A minibinder against a peptidyl-prolyl cis-trans isomerase, swap by swap

The starting design was a 65-residue minibinder that lay against its target, a peptidyl-prolyl cis-trans isomerase, as two helices with a short strand between them.

Target sequence: MSVGIIAADSKITMHFALKIDDEQIVDSTFERSPVNFVLGDGNLLPGFEEYLLGLATGDHKTFSVPPEKAFGQPNPQNMQEMKRNSFPVDMPVAPGLMVSFADAQGAELPGVISKVEGDWVTVDFNHPLAGKTLQFEVQILEVQNAD

Starting binder sequence: MSSFLSEILSGAFLYKKLEKEFQEVLKKNKLKPKEPKPFTLKEFIKMFNKFIKKLAKEYGGIKFQ

Backbone model:
Amino acid sequence: MSVGIIAADSKITMHFALKIDDEQIVDSTFERSPVNFVLGDGNLLPGFEEYLLGLATGDHKTFSVPPEKAFGQPNPQNMQEMKRNSFPVDMPVAPGLMVSFADAQGAELPGVISKVEGDWVTVDFNHPLAGKTLQFEVQILEVQNAD
Amino acid sequence: MSSFLSEILSGAFLYKKLEKEFQEVLKKNKLKPKEPKPFTLKEFIKMFNKFIKKLAKEYGGIKFQ
Repeated sequence: MSVGIIAADSKITMHFALKIDDEQIVDSTFERSPVNFVLGDGNLLPGFEEYLLGLATGDHKTFSVPPEKAFGQPNPQNMQEMKRNSFPVDMPVAPGLMVSFADAQGAELPGVISKVEGDWVTVDFNHPLAGKTLQFEVQILEVQNAD
Repeated sequence: MSSFLSEILSGAFLYKKLEKEFQEVLKKNKLKPKEPKPFTLKEFIKMFNKFIKKLAKEYGGIKFQ
């Protein structure tokens, strides 16, 4: 058995953590079982996979992933203005409030109140990680390559 | 098998492919507020991704195993 270097099609066992601004953990396996996957199998975005290339068993690295390789920039077209009276009268509508919204089929989409101005409420429907630089911590436990 | 990281990232990939369709849903003004609740970031992301996956299925543009 040789210690493998991560390459295309490597089978990888690793721990990871994904964080915003070093203050908020989005997900982590360090308190639970590591994950197993094959590089290129669709489990990980190509922008994250490129950081793993060249790593080996025992490596423990943290990468700063810009929005362009992660969730992109927020789009102003995902901001929608809605009438205050379309909200329940007893809802405490204020900037920062998270609200679930339903379409005609009952499917739910989250939004964040951005602004309340007179009879109008601006709702932000962007992904919550849009525009964020993410910290991607990995600990490589095993690498298997086809020989 | 797939981790929450994989689920988060696949949702972002789908969104990028369906950005126009997503914006059309928003513009129809058919969305109705249901209720506020304290979402964790993880819960927020899961709800967003579930919606995007439903949208992908309806527009028939992306296949998943």

All structures here were computed, and the effect of each sequence change was inferred from how a prediction rated the interface, with nothing measured.

The first helix began on a hydrophobic patch formed by the target's Phe16, Leu44, Leu45 and Phe71, then ran on to hydrogen bond with target Asn75 and Asn78. The binder's strand paired, backbone to backbone, with target Ser100 and Ala102. From the second helix, the binder's Phe44, Met47, Phe48 and Phe51 covered the target's stretch from Ala107 to Val112, while its Leu41 and Ile45 met the loop around target Pro128. Each mutant was made from the current lead, initially this design, and compared with it.

The first mutant combined Leu26Ser and Phe51Tyr, and predicted affinity decreased. In the first helix, Leu26 had rested against target Asn78, Gln80 and Phe125, whereas serine only hydrogen bonded to Gln80. Tyr51 gained a hydrogen bond to target Asp103 but lost the packing against Glu108. The new polar contacts may not have repaid the lost packing, though neither swap can be blamed individually.

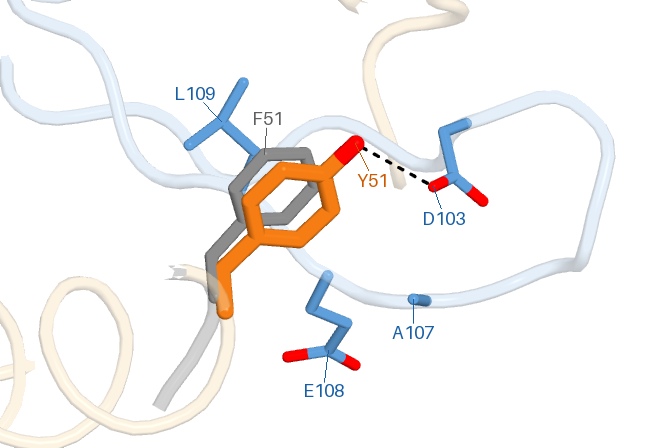
Phe51Tyr beside target Asp103, Ala107, Glu108 and Leu109, with the old side chain gray, the new one orange and target residues blue. Each close-up shows one of several predicted models, with close polar atoms joined by dashes; the discussion ignores those that don't recur across predictions.

With Pro36Ala, the modelled interface improved. Proline, at the end of the binder's strand, had touched target Met91 and Leu97, and alanine kept only Met91. Elsewhere the binder's Pro33 reached target Met91 and its Phe48 reached target Pro128, while other contacts lapsed. The contacts give no clear explanation, but removing proline's backbone constraint may have let the strand settle. This became the current lead.

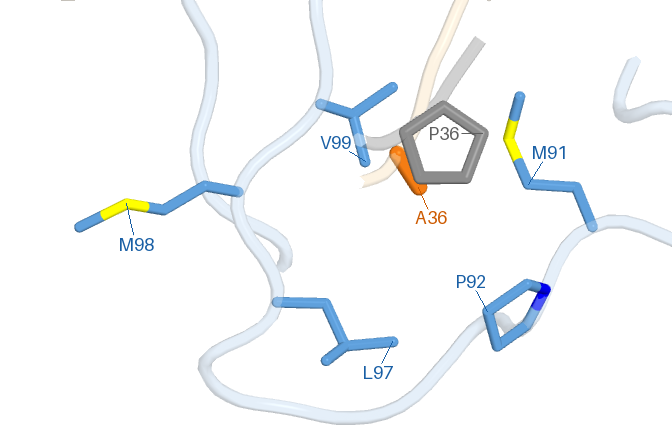
Pro36Ala with target Met91, Pro92, Leu97, Met98 and Val99.

Lys30Phe with Lys42Gln left predicted affinity essentially unchanged. The loop lysine at 30 had hardly engaged the target, and the new ring packed against target Ala104. Gln42, in the second helix, gave up a salt bridge to target Asp27 but also removed a positive charge near target Arg32, so gains and losses may have cancelled. The lead stayed as it was.

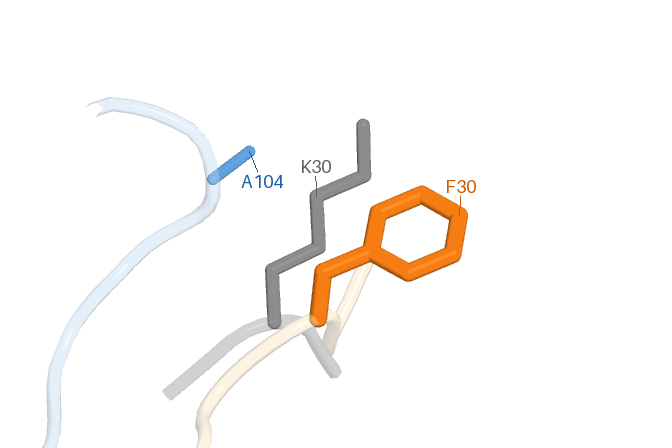
Lys30Phe next to target Ala104.

The modelled interface also held level with Leu5Phe and Met47Val. Near the start of the first helix, Phe5 kept leucine's contacts with target Phe16 and Leu44 and spread onto Met14, Val35, Phe37 and Asn43. In the second helix, the shorter Val47 retained target Glu108 and Pro110 and picked up Met98, but lost Ser100 and Leu109. Neither swap was kept.

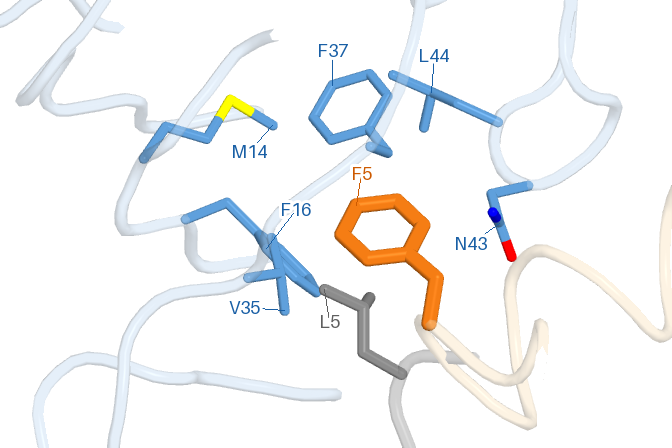
Leu5Phe among target Met14, Phe16, Val35, Phe37, Asn43 and Leu44, with the old binder superimposed on the new pose.

Pairing Leu26Met with Phe48Ser made the modelled interface deteriorate. Met26 held on to target Asn78 and Phe125 but not Gln80. The binder's Phe48 had spanned target Leu109, Pro110, His127 and Pro128, and serine reached only Pro110 and His127. Replacing a broad ring with a small polar group seems the likelier cause, although the pair does not prove it.

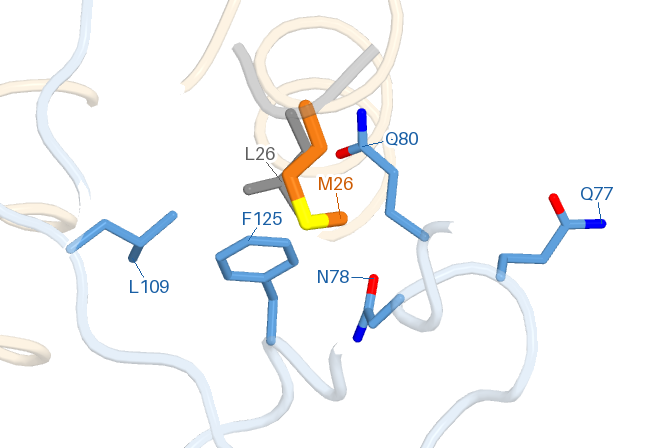
Leu26Met with target Gln77, Asn78, Gln80, Leu109 and Phe125.

Ser2Phe and Leu26Ile together made no appreciable difference to predicted affinity. Ser2 had no stable partner, and phenylalanine there found target Val35. Isoleucine, as large and hydrophobic as leucine, preserved the packing against target Asn78, Gln80 and Phe125. The lead was retained.

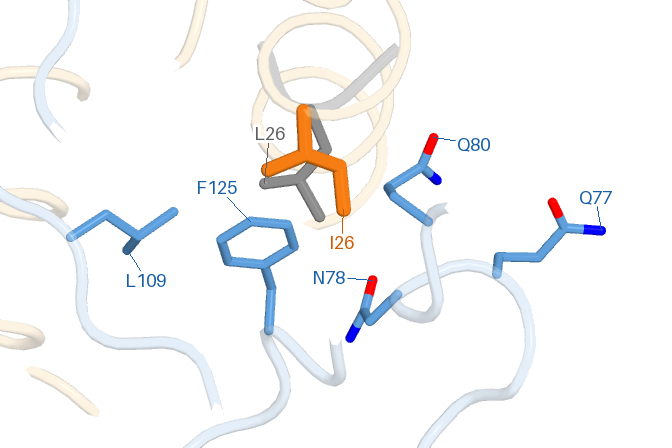
Leu26Ile with target Gln77, Asn78, Gln80, Leu109 and Phe125.

Next came Phe13Lys with Phe44Met, and predicted affinity increased. In the first helix, Phe13 had lain on target Leu45 and Pro46; lysine kept Leu45 and hydrogen bonded to the backbone of target Gly42. Met44 retained target Met98, Pro110 and Pro128 while releasing Val99 and Gly111. The binder's Lys37 also formed a backbone hydrogen bond with target Met98, extending the strand pairing. Flexible methionine may have allowed that, but the credit belongs to the pair, and both swaps entered the current lead.

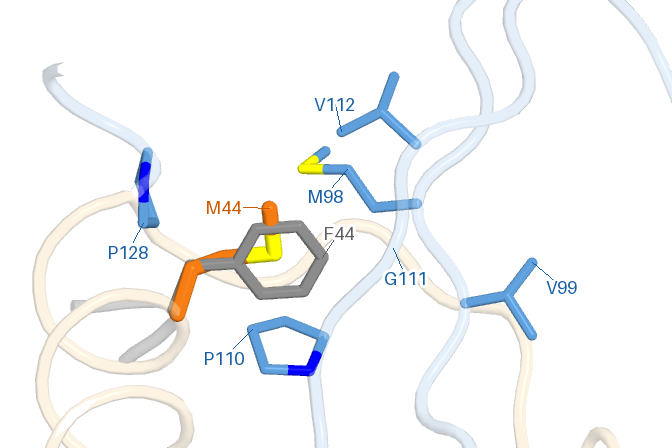
Phe44Met with target Met98, Val99, Pro110, Gly111, Val112 and Pro128.

The mutant carrying Ile8Asn and Phe39Val showed a decrease in predicted affinity. Ile8 had packed against target Phe71, which asparagine only grazed. In the loop after the strand, Phe39 had covered target Met98, Val99 and Ser100, and valine reached just Met98. Both swaps withdrew hydrophobic surface, so either could have been responsible.

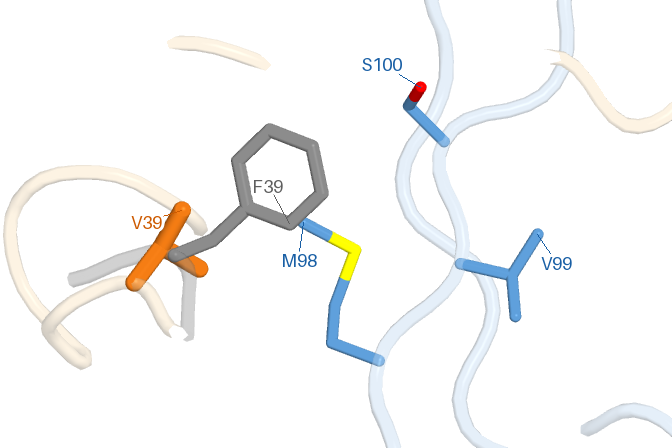
Phe39Val beside target Met98, Val99 and Ser100.

The modelled interface deteriorated with Met47Ser alone. Methionine had stretched across target Ser100, Glu108, Leu109 and Pro110, while serine touched only Pro110. Hydrogen bonds from the binder's Glu35 to target Ser100 and from its Lys54 to target Gln105 were lost too. Since valine had been tolerated, albeit alongside another swap, this position probably needs some nonpolar bulk rather than methionine specifically.

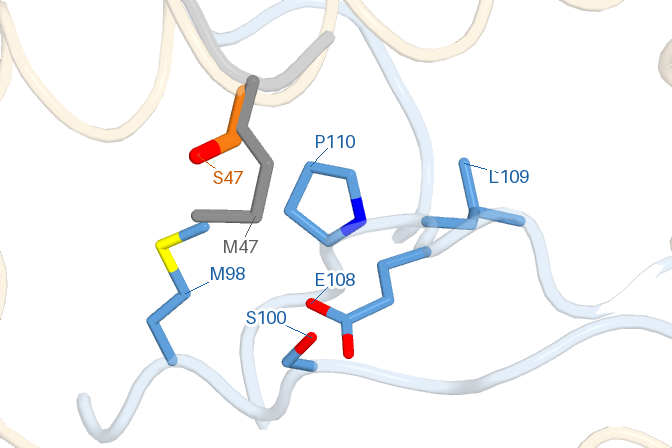
Met47Ser with target Met98, Ser100, Glu108, Leu109 and Pro110.

Leu9Glu and Ala12Ile, a turn apart in the first helix, improved the modelled interface. Glutamate kept leucine's packing against target Leu44 and Leu45 and added a hydrogen bond to the Leu45 backbone, a natural role for a carboxylate on a nonpolar stem. Ile12 retained alanine's contact with target Phe71 and reached His127, apparently filling spare room, and the binder's Ile8 now met target Leu129. Both were carried forward, their separate contributions unresolved.

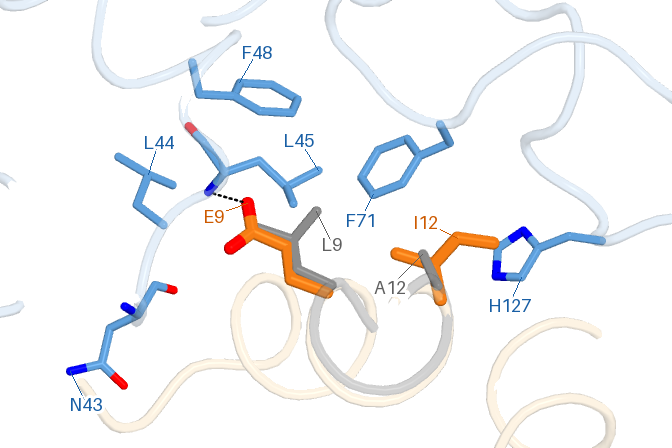
Leu9Glu and Ala12Ile with target Asn43, Leu44, Leu45, Phe48, Phe71 and His127.

Predicted affinity stayed about the same with Lys27Asn. Lysine, late in the first helix, had only brushed target Gln80, and asparagine hydrogen bonded to it. Such a bond may be worth little if it merely replaces one to water. The swap was not adopted.

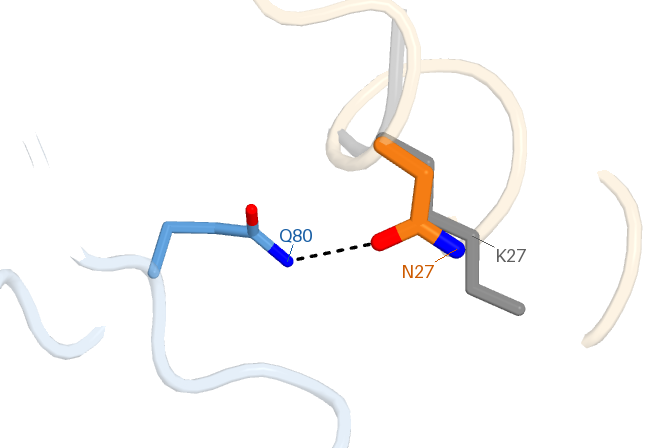
Lys27Asn next to target Gln80.

When Leu26Glu was combined with Lys30Val, predicted affinity decreased. Glu26 still packed against target Asn78, Gln80 and Phe125, and Val30, like lysine, made only glancing contact. Nearby, the binder's Phe22 and Gln23 lost their packing on target Asn78 and Gln77, respectively. A charge against target Phe125 may have been costly, though the valine cannot be excluded.

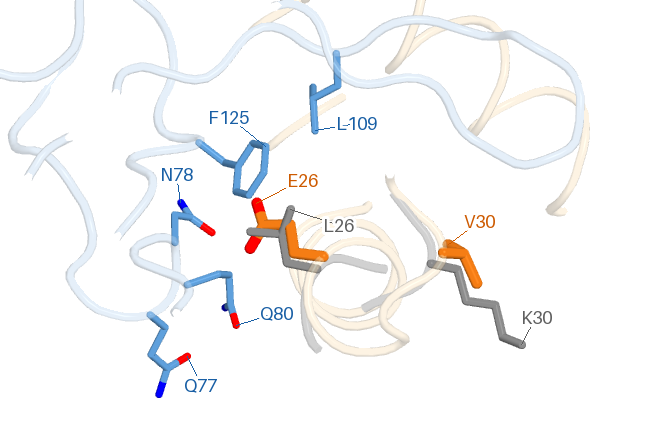
The Leu26Glu and Lys30Val mutant, showing target Gln77, Asn78, Gln80, Leu109 and Phe125.

Ile12Tyr with Met44Tyr neither improved nor weakened the modelled interface noticeably. Tyr12 met target Phe71 and His127, as isoleucine had. Tyr44 kept methionine's partners, added target Val112 and hydrogen bonded to the backbone of target Asn126, but the binder's Lys34 lost its salt bridge to target Glu108. Both sites evidently had room for a ring, and the lead did not change.

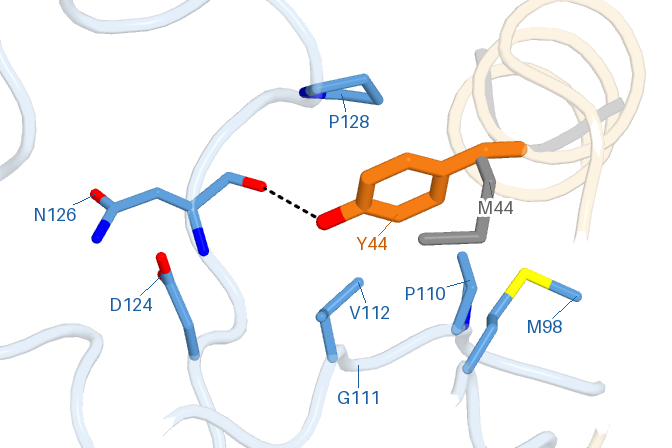
Met44Tyr with target Met98, Pro110, Gly111, Val112, Asp124, Asn126 and Pro128.

Glu35Tyr left predicted affinity much where it had been. The strand's backbone pairing with target Ser100 survived, and the tyrosine packed on Ser100 and hydrogen bonded to target Glu108. The binder's Lys34 again lost Glu108, suggesting that one partner had simply displaced another. Glutamate stayed in the lead.

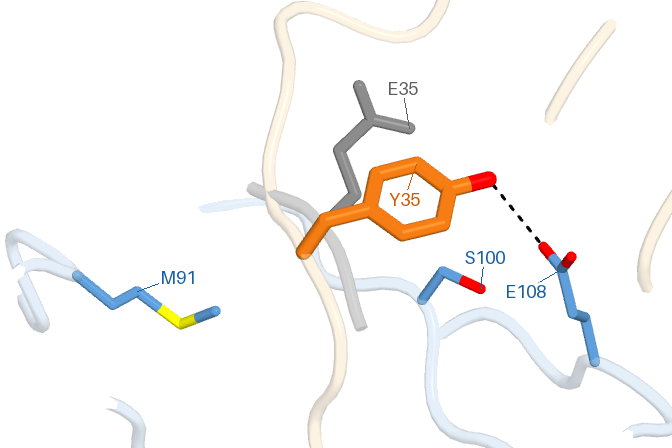
Glu35Tyr with target Met91, Ser100 and Glu108.

For Glu9Leu together with Met44Gln, the modelled interface deteriorated. Restoring leucine kept the packing on target Leu44 and Leu45 but removed the hydrogen bond to the Leu45 backbone. Gln44 still touched target Pro110 and Pro128 but lost Met98, which phenylalanine, methionine and tyrosine had all contacted. The result fits a useful bond at 9, a preference for hydrophobic bulk at 44, or both.

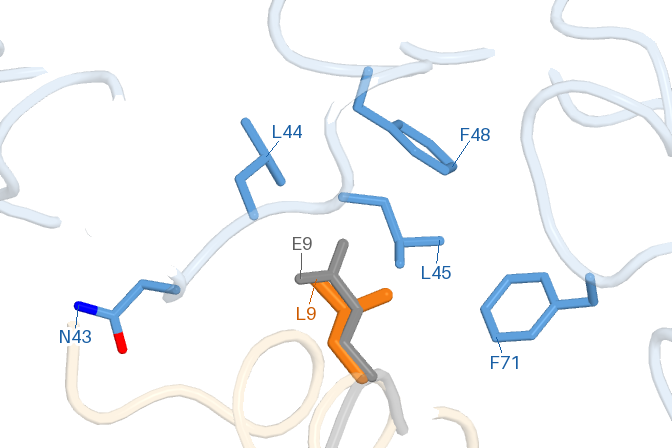
Glu9Leu with target Asn43, Leu44, Leu45, Phe48 and Phe71.

Ala36Leu produced no clear change in predicted affinity. Alanine had touched only target Met91, and leucine added Pro92, Leu97 and Val99. That this extra packing brought nothing supports the idea that the earlier gain here came from losing proline. Alanine remained.

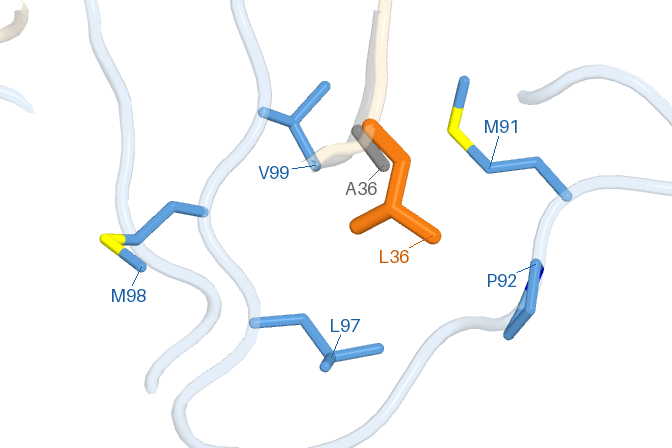
Ala36Leu with target Met91, Pro92, Leu97, Met98 and Val99.

With Leu26Phe, the modelled interface was about as good as before. The ring met the same target residues as leucine, Asn78, Gln80 and Phe125, and the binder's Leu31 gained target Phe101. The site seemed to accept a larger hydrophobic group without rewarding it, so leucine stayed.

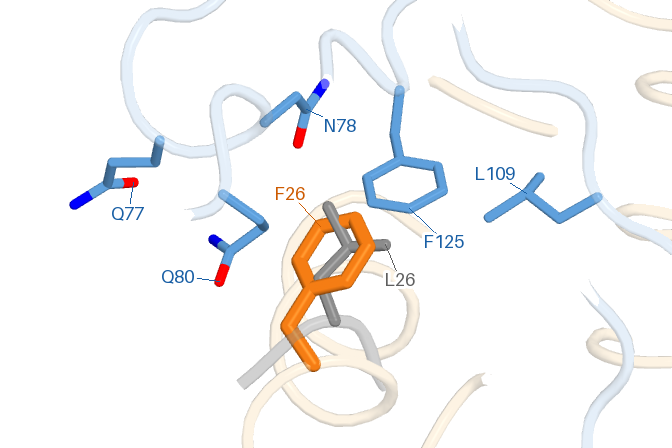
Leu26Phe with target Gln77, Asn78, Gln80, Leu109 and Phe125.

Lys34Met with Phe48Val decreased predicted affinity. Met34 preserved the backbone pairing with target Ser100 and packed on Phe101 and Ala102, but could not form lysine's salt bridge to Glu108. Val48 kept target Pro110 and Pro128 while losing Leu109, Asn126 and His127. That salt bridge had disappeared in other mutants without net harm, which makes the missing ring the stronger suspect.

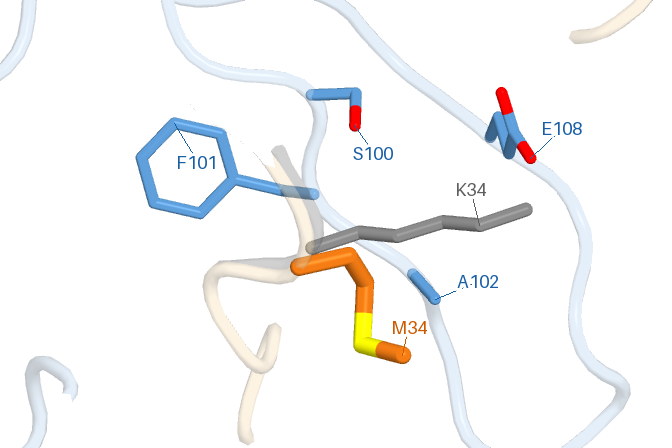
Lys34Met with target Ser100, Phe101, Ala102 and Glu108.

The best design overall carried Leu9Glu, Ala12Ile, Phe13Lys, Pro36Ala and Phe44Met. Its modelled interface was greatly improved over the start and was predicted with confidence.

Final binder sequence: MSSFLSEIESGIKLYKKLEKEFQEVLKKNKLKPKEAKPFTLKEMIKMFNKFIKKLAKEYGGIKFQ

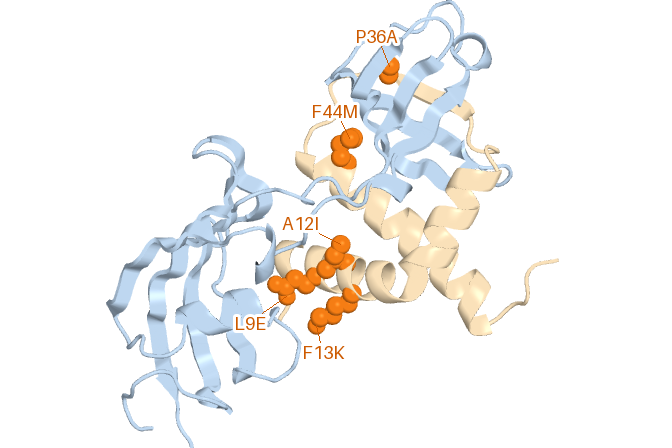
The final complex, with the target pale blue, the binder pale orange and side chains that differ from the start as orange spheres.

For this target, the predictions favor a hydrophobic second helix against the target's Met98, Leu109, Pro110, His127 and Pro128. That means an aromatic ring at binder position 48, nonpolar bulk at 47, and methionine or a ring at 44, supported by phenylalanines at 39 and 51. They also favor a strand paired with target Met98, Ser100 and Ala102, with alanine or leucine rather than proline at binder position 36.

Along the first helix, the predictions favor hydrophobic residues at 5 and 8, and isoleucine or tyrosine at 12 to bridge target Phe71 and His127. Glutamate at 9 and lysine at 13 suited the rim of that patch, where they could bond to the target's backbone, and leucine, isoleucine or phenylalanine served at 26. The clearest thing to avoid is serine at 47. Shrinking 39 or 48, or placing polar residues at 8, 26 or 44, also accompanied lower predicted affinity, though only in double mutants. Extra contacts from positions 2, 27, 30 and 35, or a larger side chain at 36, brought no evident predicted gain.